User: What chemical problem does this site on ribosome-recycling factor from Wolinella succinogenes pose for a 66-residue minibinder?

Target sequence: MELNEVYQYTKEHMEKTIDAMKRDFATLRTGKVSTAIVEPIRVDYYGTPTPLSQVGSVIASDATTLVISPWEKNLLKGIEKAIQEANIGVNPNNDGDVIKLFFPPMTSEQRKEIAKDAKALGEKAKVAVRNIRKESNDKIKKLEKDKLITEDQSKKAHDEVQKYTDDYVKKIDDMVKSKEEEILKV

Starting binder: SEEEEFRALQRQNEEVMAQIREVVRQLREPGLSDERRRELEERLQALRAETTDLQRRINAVAERMP

The two are predicted to dock like this:
């Protein structure tokens, strides 16, 4: 393996780390209401306790609204009653066609928790970048030991890998800061 | 856009739900033959799988929207 191949390995794998962090950022909750809050609720369907998702659609229509559309309109009152008895913190709105659940928006405390998660993902990515640095430095060390590069070339190569590392760590820090600001913005 | 995708998926799911309602209505008709019942139940199962997939996709899009 030549030094240029070590540099290509370093850059490629550090860039893959950035891409992985971007995918992790996309999994962070955006403060939208989750259908999981109604998942435990059962309604009587012809004598059998049945999940809401099996007697109608359960859809998050916007950031704060769940809409439950039963396949059979005669289930509306039973669904409404089941939701009321579950005491999930909101009163169901029954308009004769669907049940709507209106939830409060995400609190500042909830936003802070998601921002903390974004920071943790950044720390994970920086650990991965530093591990790639270690692997690349080990490759340089082997090239020198095998006398495929000089001691001067090895020292310069270690400095170059460190520069890649510093650049990607800074890129990660900037991306986390930007993501935290996005999450905390009201 | 994500909003266009969300609305398109909602329209698709509404169409599936309308078909489910019709199949359920037919399953309740008196004098339904065993053969016809099997056909309707098979169709209902397929429609339920379809709305399950659409609901999953709608909610995934909704989580990505601001």

Expert: The surface mixes strands, loops and parts of helices, with nonpolar side chains beside charges and exposed backbone. A binder has to cover the greasy parts while offering partners to any polar groups it takes away from water. All structures and binding changes here are computed, not measured.

User: Does the binder gain or lose affinity with the substitutions R21H and A62F?

Expert: It gains a great deal of predicted affinity and becomes the baseline, the design that each step builds on and is compared with. The starting binder has no reliable modelled placement. Now His21, in its first helix, hydrogen-bonds to the backbone of target Pro70 and rests against target Lys73. Phe62, in its second helix, nestles among target Lys32, Val33, Ala60, Asp62 and Ala63, its backbone bonding to that lysine. The pair may anchor both ends of the site, but neither can be credited alone.

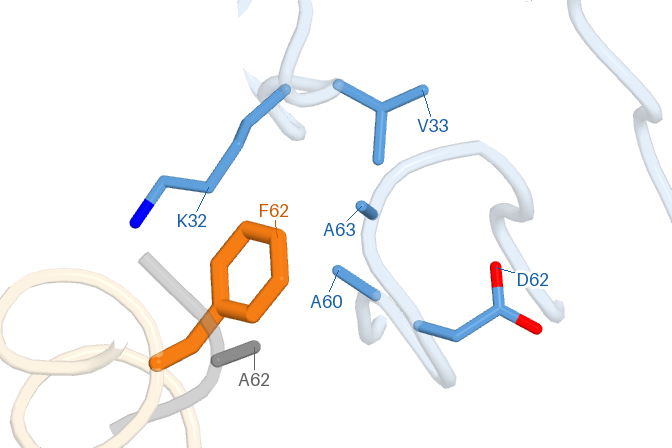
A62F with target Lys32, Val33, Ala60, Asp62 and Ala63, showing the old side chain in gray, the new in orange and target residues in blue. Here and below, any dashes link polar atoms that lie close in one sampled model; the text goes by what most predictions agree on, which may be fewer bonds.

User: Is V24A with R28E a gain or a loss for binding?

Expert: Seemingly a loss, as modelled, so the baseline stays. Binder Arg28 forms a salt bridge with target Glu72 and a hydrogen bond with target Tyr46. Glutamate keeps neither and is probably repelled by the nearby acid. Alanine also gives up binder Val24's light touch on target Trp71 and Glu72, so the blame may be shared.

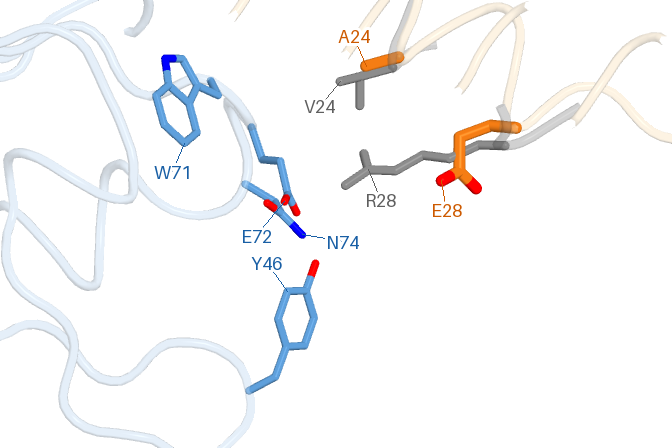
R28E and V24A with target Tyr46, Trp71, Glu72 and Asn74.

User: Should E63Q be avoided?

Expert: On this baseline, yes: predicted binding drops sharply. Binder Glu63 only grazes target Lys32, whereas glutamine hydrogen-bonds to the backbone of target Val33. However, binder Phe6, Arg7 and Gln10 all lose hold of target Ser61. The new bond may come with a shift that costs more elsewhere.

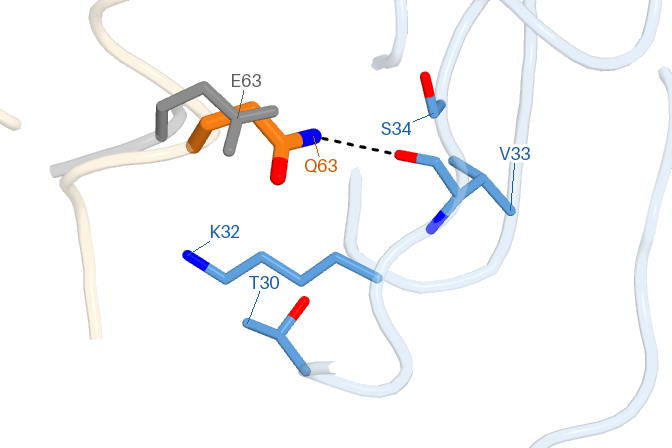
E63Q with target Thr30, Lys32, Val33 and Ser34.

User: Tell me whether the variant with R7Q, R28K and Q55E gains or loses affinity.

Expert: It loses predicted affinity and is set aside. Binder Lys28 preserves the salt bridge to target Glu72 but not arginine's bond to target Tyr46. Binder Glu55 keeps glutamine's strand contacts and adds a hydrogen bond to target Ser57, while binder positions 7 and 10 stop bonding to target Ser61. Partly burying a charge at 55 could be costly, though this step doesn't isolate that.

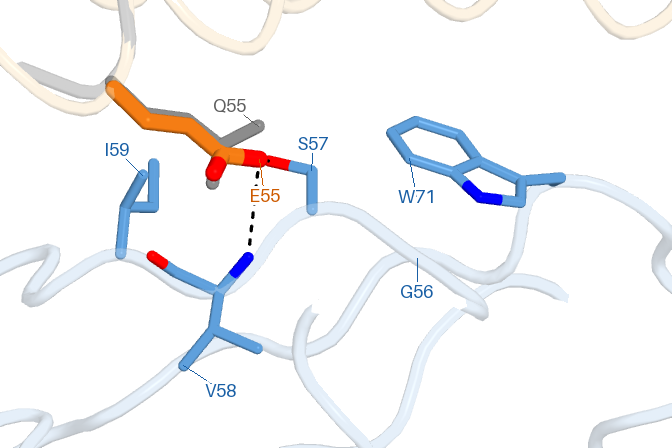
Q55E with target Gly56, Ser57, Val58, Ile59 and Trp71.

User: In your view, are H21Y, Q55S and I58F together a gain or a loss?

Expert: A large predicted loss, so none is kept. Binder Tyr21 retains histidine's contacts and adds target Trp71, and binder Phe58 reaches target Ala60 as well as Ile59. But binder Gln55 lies against target Ser57 and Ile59 and bonds to the Val58 backbone, whereas serine, presumably too short, only bonds to Ser57. The first helix also releases target Ser61.

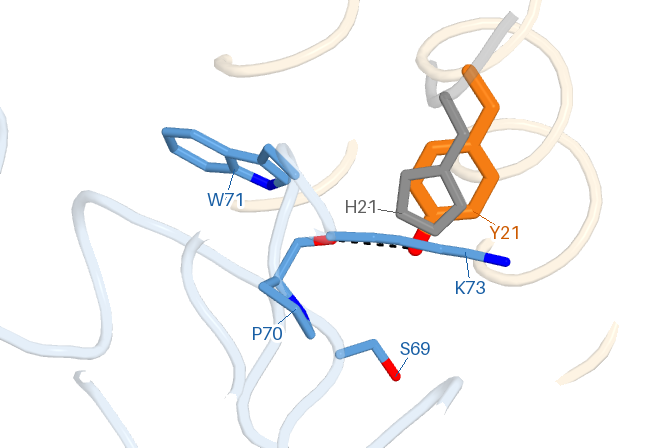
H21Y with target Ser69, Pro70, Trp71 and Lys73.

User: Should R28D be avoided?

Expert: Yes, computed binding falls steeply, and binder Arg28 stays. Aspartate loses arginine's links to target Glu72 and Tyr46 and finds no lasting partner. This single substitution, consistent with the earlier glutamate variant, suggests that an acid is poorly suited to facing target Glu72.

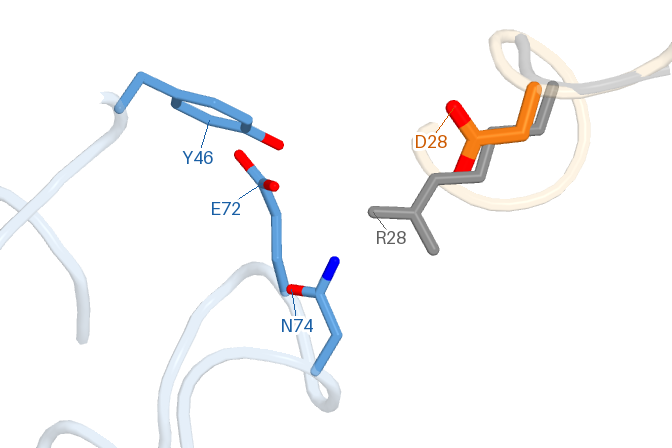
R28D with target Tyr46, Glu72 and Asn74.

User: Does F62W gain or lose affinity?

Expert: It loses affinity in the prediction and is dropped. Tryptophan keeps most of phenylalanine's contacts but trades packing against target Val33 for a hydrogen bond to its backbone. Binder Phe6, Arg7 and Gln10 let go of target Ser61, perhaps because the larger ring displaces the neighbouring helix.

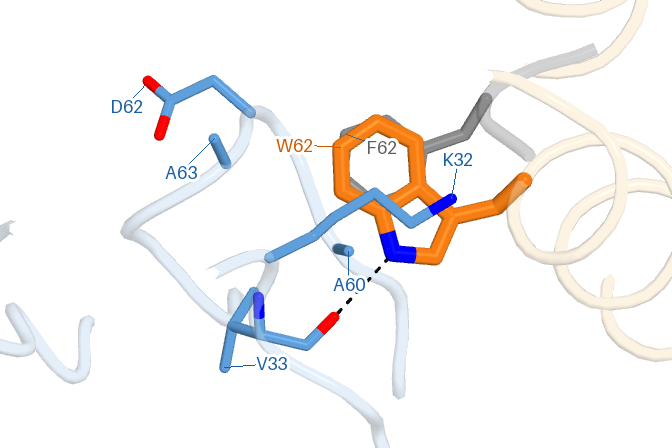
F62W with target Lys32, Val33, Ala60, Asp62 and Ala63.

User: Would you call R48K, F62L and E63Q together a gain or a loss?

Expert: Seemingly a slight gain in predicted binding, making this the baseline. Binder Lys48 leans on target Trp71 as arginine did. Binder Leu62 covers less than phenylalanine but holds target Lys32, Asp62 and Ala63. Binder Gln63 hydrogen-bonds to target Thr30 and the Val33 backbone, this time without disturbing the contacts at target Ser61. The effect of E63Q apparently depends on the substitutions accompanying it.

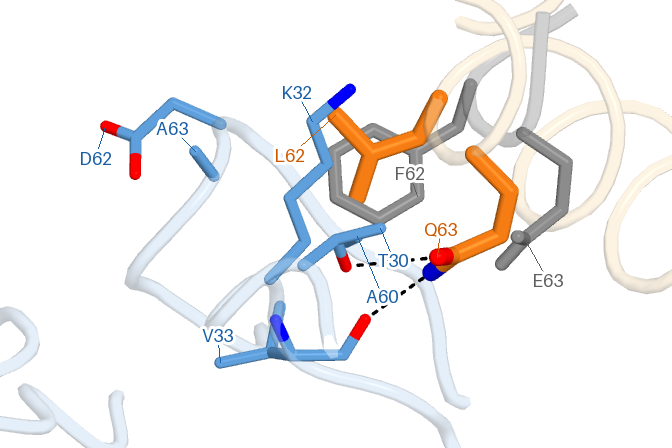
F62L and E63Q with target Thr30, Lys32, Val33, Ala60, Asp62 and Ala63.

User: Should Q10L with T52M be avoided?

Expert: Not necessarily; the pair is predicted to be neutral, and the baseline stands. Binder Gln10 bonds to the backbone of target Ala60 and Ser61, while leucine simply sits against Ser61. Binder position 52 makes no lasting target contact as either threonine or methionine.

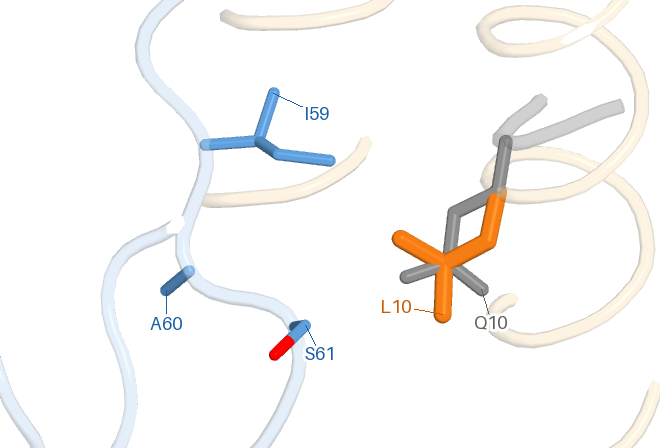
Q10L with target Ile59, Ala60 and Ser61.

User: Tell me whether Q10L alone gains or loses affinity.

Expert: It gains a little predicted affinity and becomes the baseline. Leucine gives up glutamine's hydrogen bonds and only brushes target Ile59, Ala60 and Ser61, and binder Phe6 and Arg7 lose contacts too. The contacts don't explain the gain. Comparison with the previous step suggests that T52M offsets a small benefit.

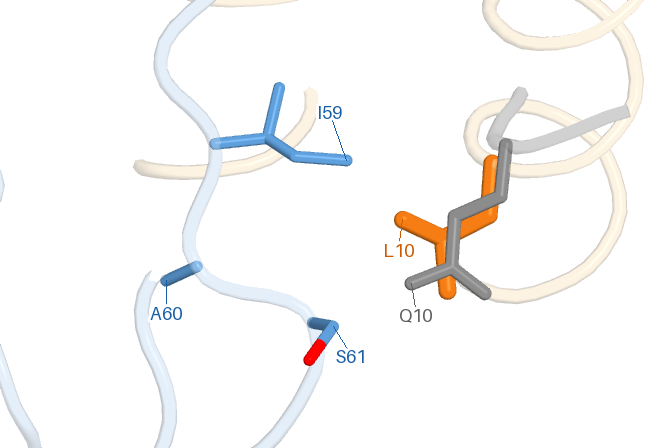
Q10L alone with target Ile59, Ala60 and Ser61.

User: Is N13S with P66K a gain or a loss?

Expert: A loss, by the prediction, so neither carries forward. Binder Asn13 hydrogen-bonds to target Ser57, while serine merely skims target Ile59. At the binder's tip, Pro66 lightly meets target Lys32 and Glu182, whereas lysine brings its positive charge near target Lys185. Binder Gln55 also loses its bond to target Val58. Repulsion and lost bonds could both contribute.

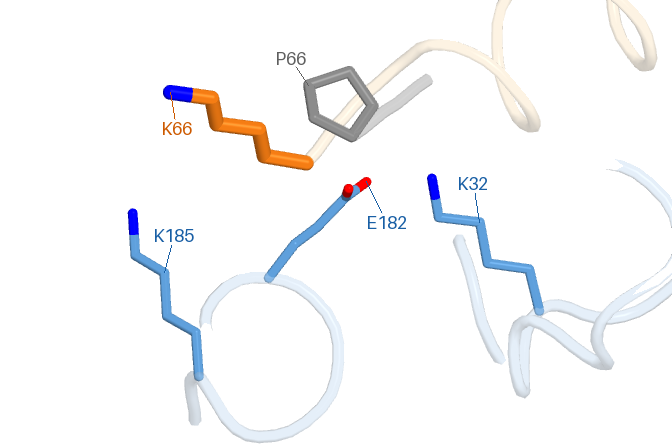
P66K with target Lys32, Glu182 and Lys185.

User: Should N13F with Q63D be avoided?

Expert: Not necessarily; modelled binding is about the same, so the baseline holds. Binder Phe13 replaces a hydrogen bond with packing across target Ser57, Ile59 and Ser69. Binder Asp63 loses glutamine's bonds to target Thr30 and Val33, but its backbone bonds to target Lys32. These exchanges may cancel out.

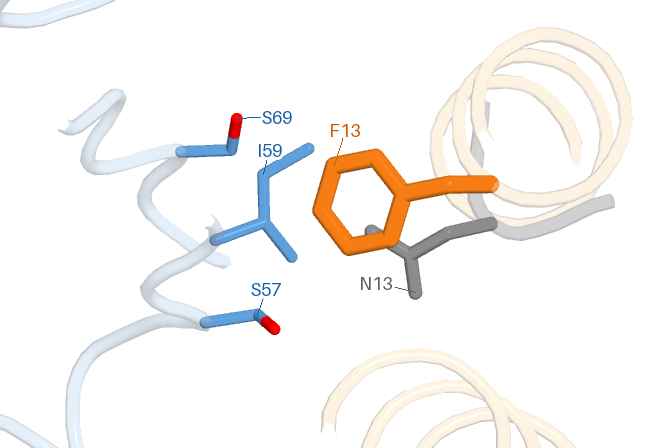
N13F with target Ser57, Ile59 and Ser69.

User: Does I20W gain or lose affinity?

Expert: It is expected to lose affinity, so binder Ile20 stays. Both side chains lie against target Trp71, and tryptophan adds a hydrogen bond to its backbone. Yet binder His21 loses its bond to target Pro70, and binder Arg28 its salt bridge to target Glu72. The extra bulk probably pushes those partners apart.

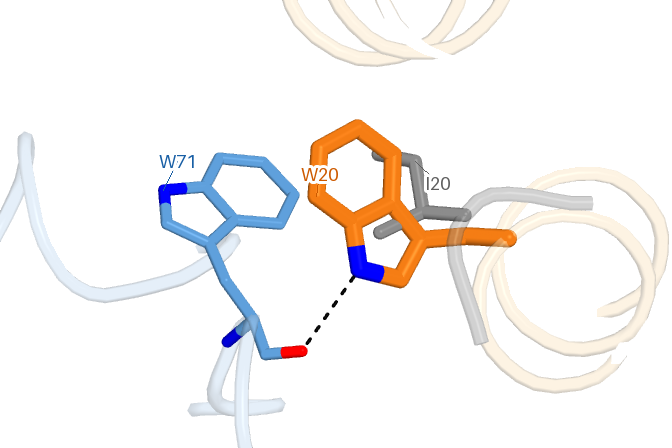
I20W with target Trp71.

User: Is L62V a gain or a loss, in your view?

Expert: Seemingly neither; a predicted wash that leaves the baseline in place. Valine contacts target Ala60 and Asp62, giving up leucine's hold on target Lys32 and Ala63. The backbone of binder Gln63 takes over bonding to that lysine, which may compensate.

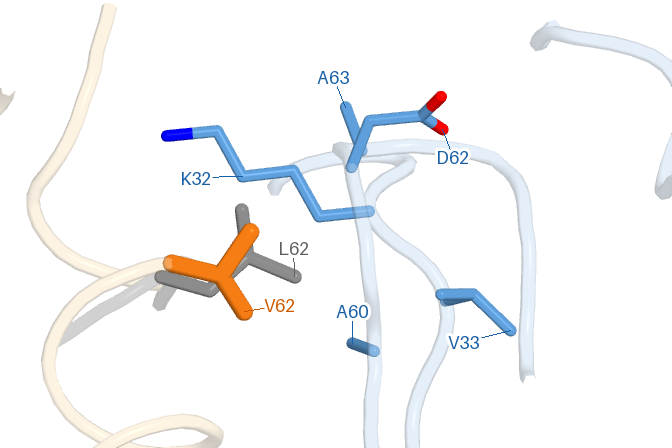
L62V with target Lys32, Val33, Ala60, Asp62 and Ala63.

User: Should L62F be avoided?

Expert: Not necessarily; it is computed to be neutral, and leucine stays. Phenylalanine keeps leucine's contacts and adds target Ala60, while binder Gln63 swaps its bond to target Thr30 for a backbone bond to target Lys32. This cautions against crediting leucine alone for the earlier gain with R48K and E63Q.

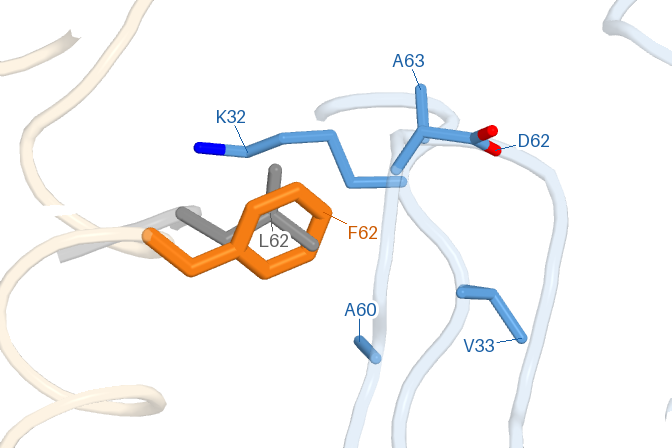
L62F with target Lys32, Val33, Ala60, Asp62 and Ala63.

User: Tell me whether F6L, M17Y and Q55I together gain or lose affinity.

Expert: They lose a great deal of predicted affinity and are discarded. In the baseline, binder Phe6 covers target Ser61, binder Met17 spans target Ser57, Ser69 and Trp71, and binder Gln55 bonds to the backbone of target Val58. The variant cannot be placed reliably, so its contacts are uncertain. Isoleucine's side chain cannot hydrogen-bond and tyrosine may crowd the interface, but no single cause is established.

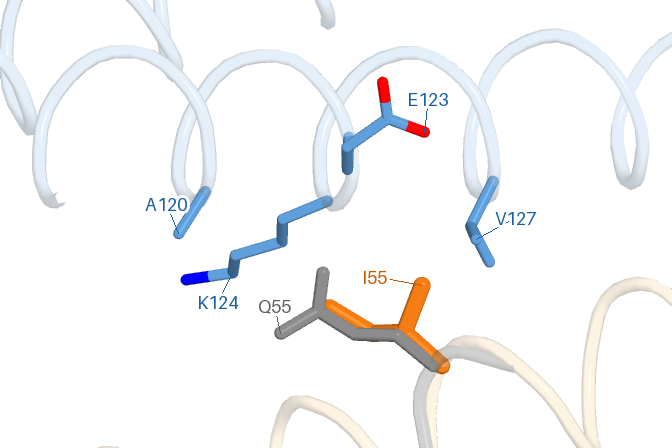
Q55I, with the baseline binder overlaid on the variant's pose, and target Ala120, Glu123, Lys124 and Val127.

User: Should N13E be avoided?

Expert: Not necessarily; predicted binding hardly moves, and the baseline is unchanged. Glutamate keeps asparagine's hydrogen bond to target Ser57 and adds contact with target Ile59, while binder Leu62 stops packing against target Lys32. An acid seems tolerable here.

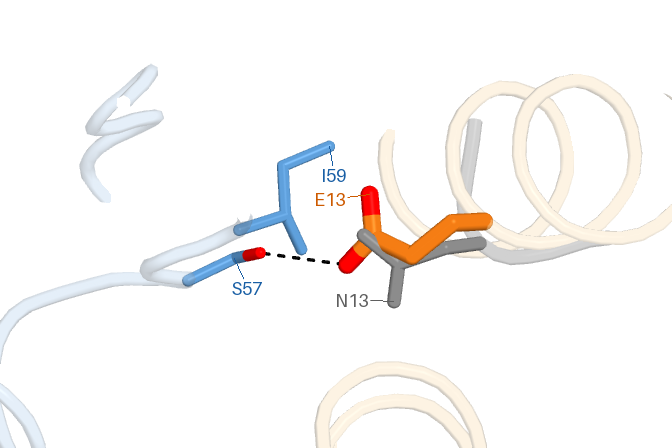
N13E with target Ser57 and Ile59.

User: Which design is best overall, and what does this target want from a binder?

Expert: The best carries Q10L, R21H, R48K, A62L and E63Q. It has a confidently modelled interface and is predicted to bind far better than the start.

Its sequence: SEEEEFRALLRQNEEVMAQIHEVVRQLREPGLSDERRRELEERLQALKAETTDLQRRINAVLQRMP

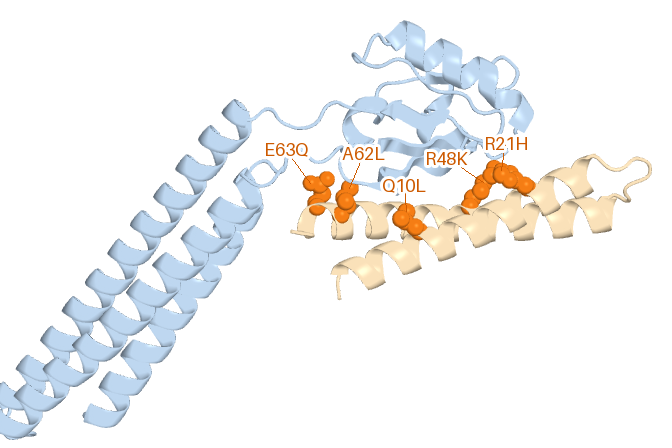
The whole final complex, with the target pale blue, the binder pale orange and side chains that differ from the start as orange spheres.

At one end of the site, the predictions favor binder Arg28 opposite target Glu72, and binder His21 bonding to the backbone of target Pro70. In the middle, binder Met17, Ile20, Lys48 and Thr51 gather around target Trp71. Binder Gln55 supplies a long, neutral, polar side chain that reaches the backbone of target Val58, while nonpolar binder Ile58 and Phe6 cover target Ile59 and Ser61.

At the other end, they favor a hydrophobic residue at binder position 62, where leucine, valine and phenylalanine fare alike. Binder Gln63 can bond to target Thr30 and Val33, though its value depends on the surrounding sequence. Leucine is slightly preferred at binder position 10, and position 13 appears tolerant.

The predictions disfavor acids at binder position 28 and tryptophan at 20 or 62. Less certainly, since those substitutions come in groups, they disfavor replacing binder Gln55 or putting a positive charge near target Lys185.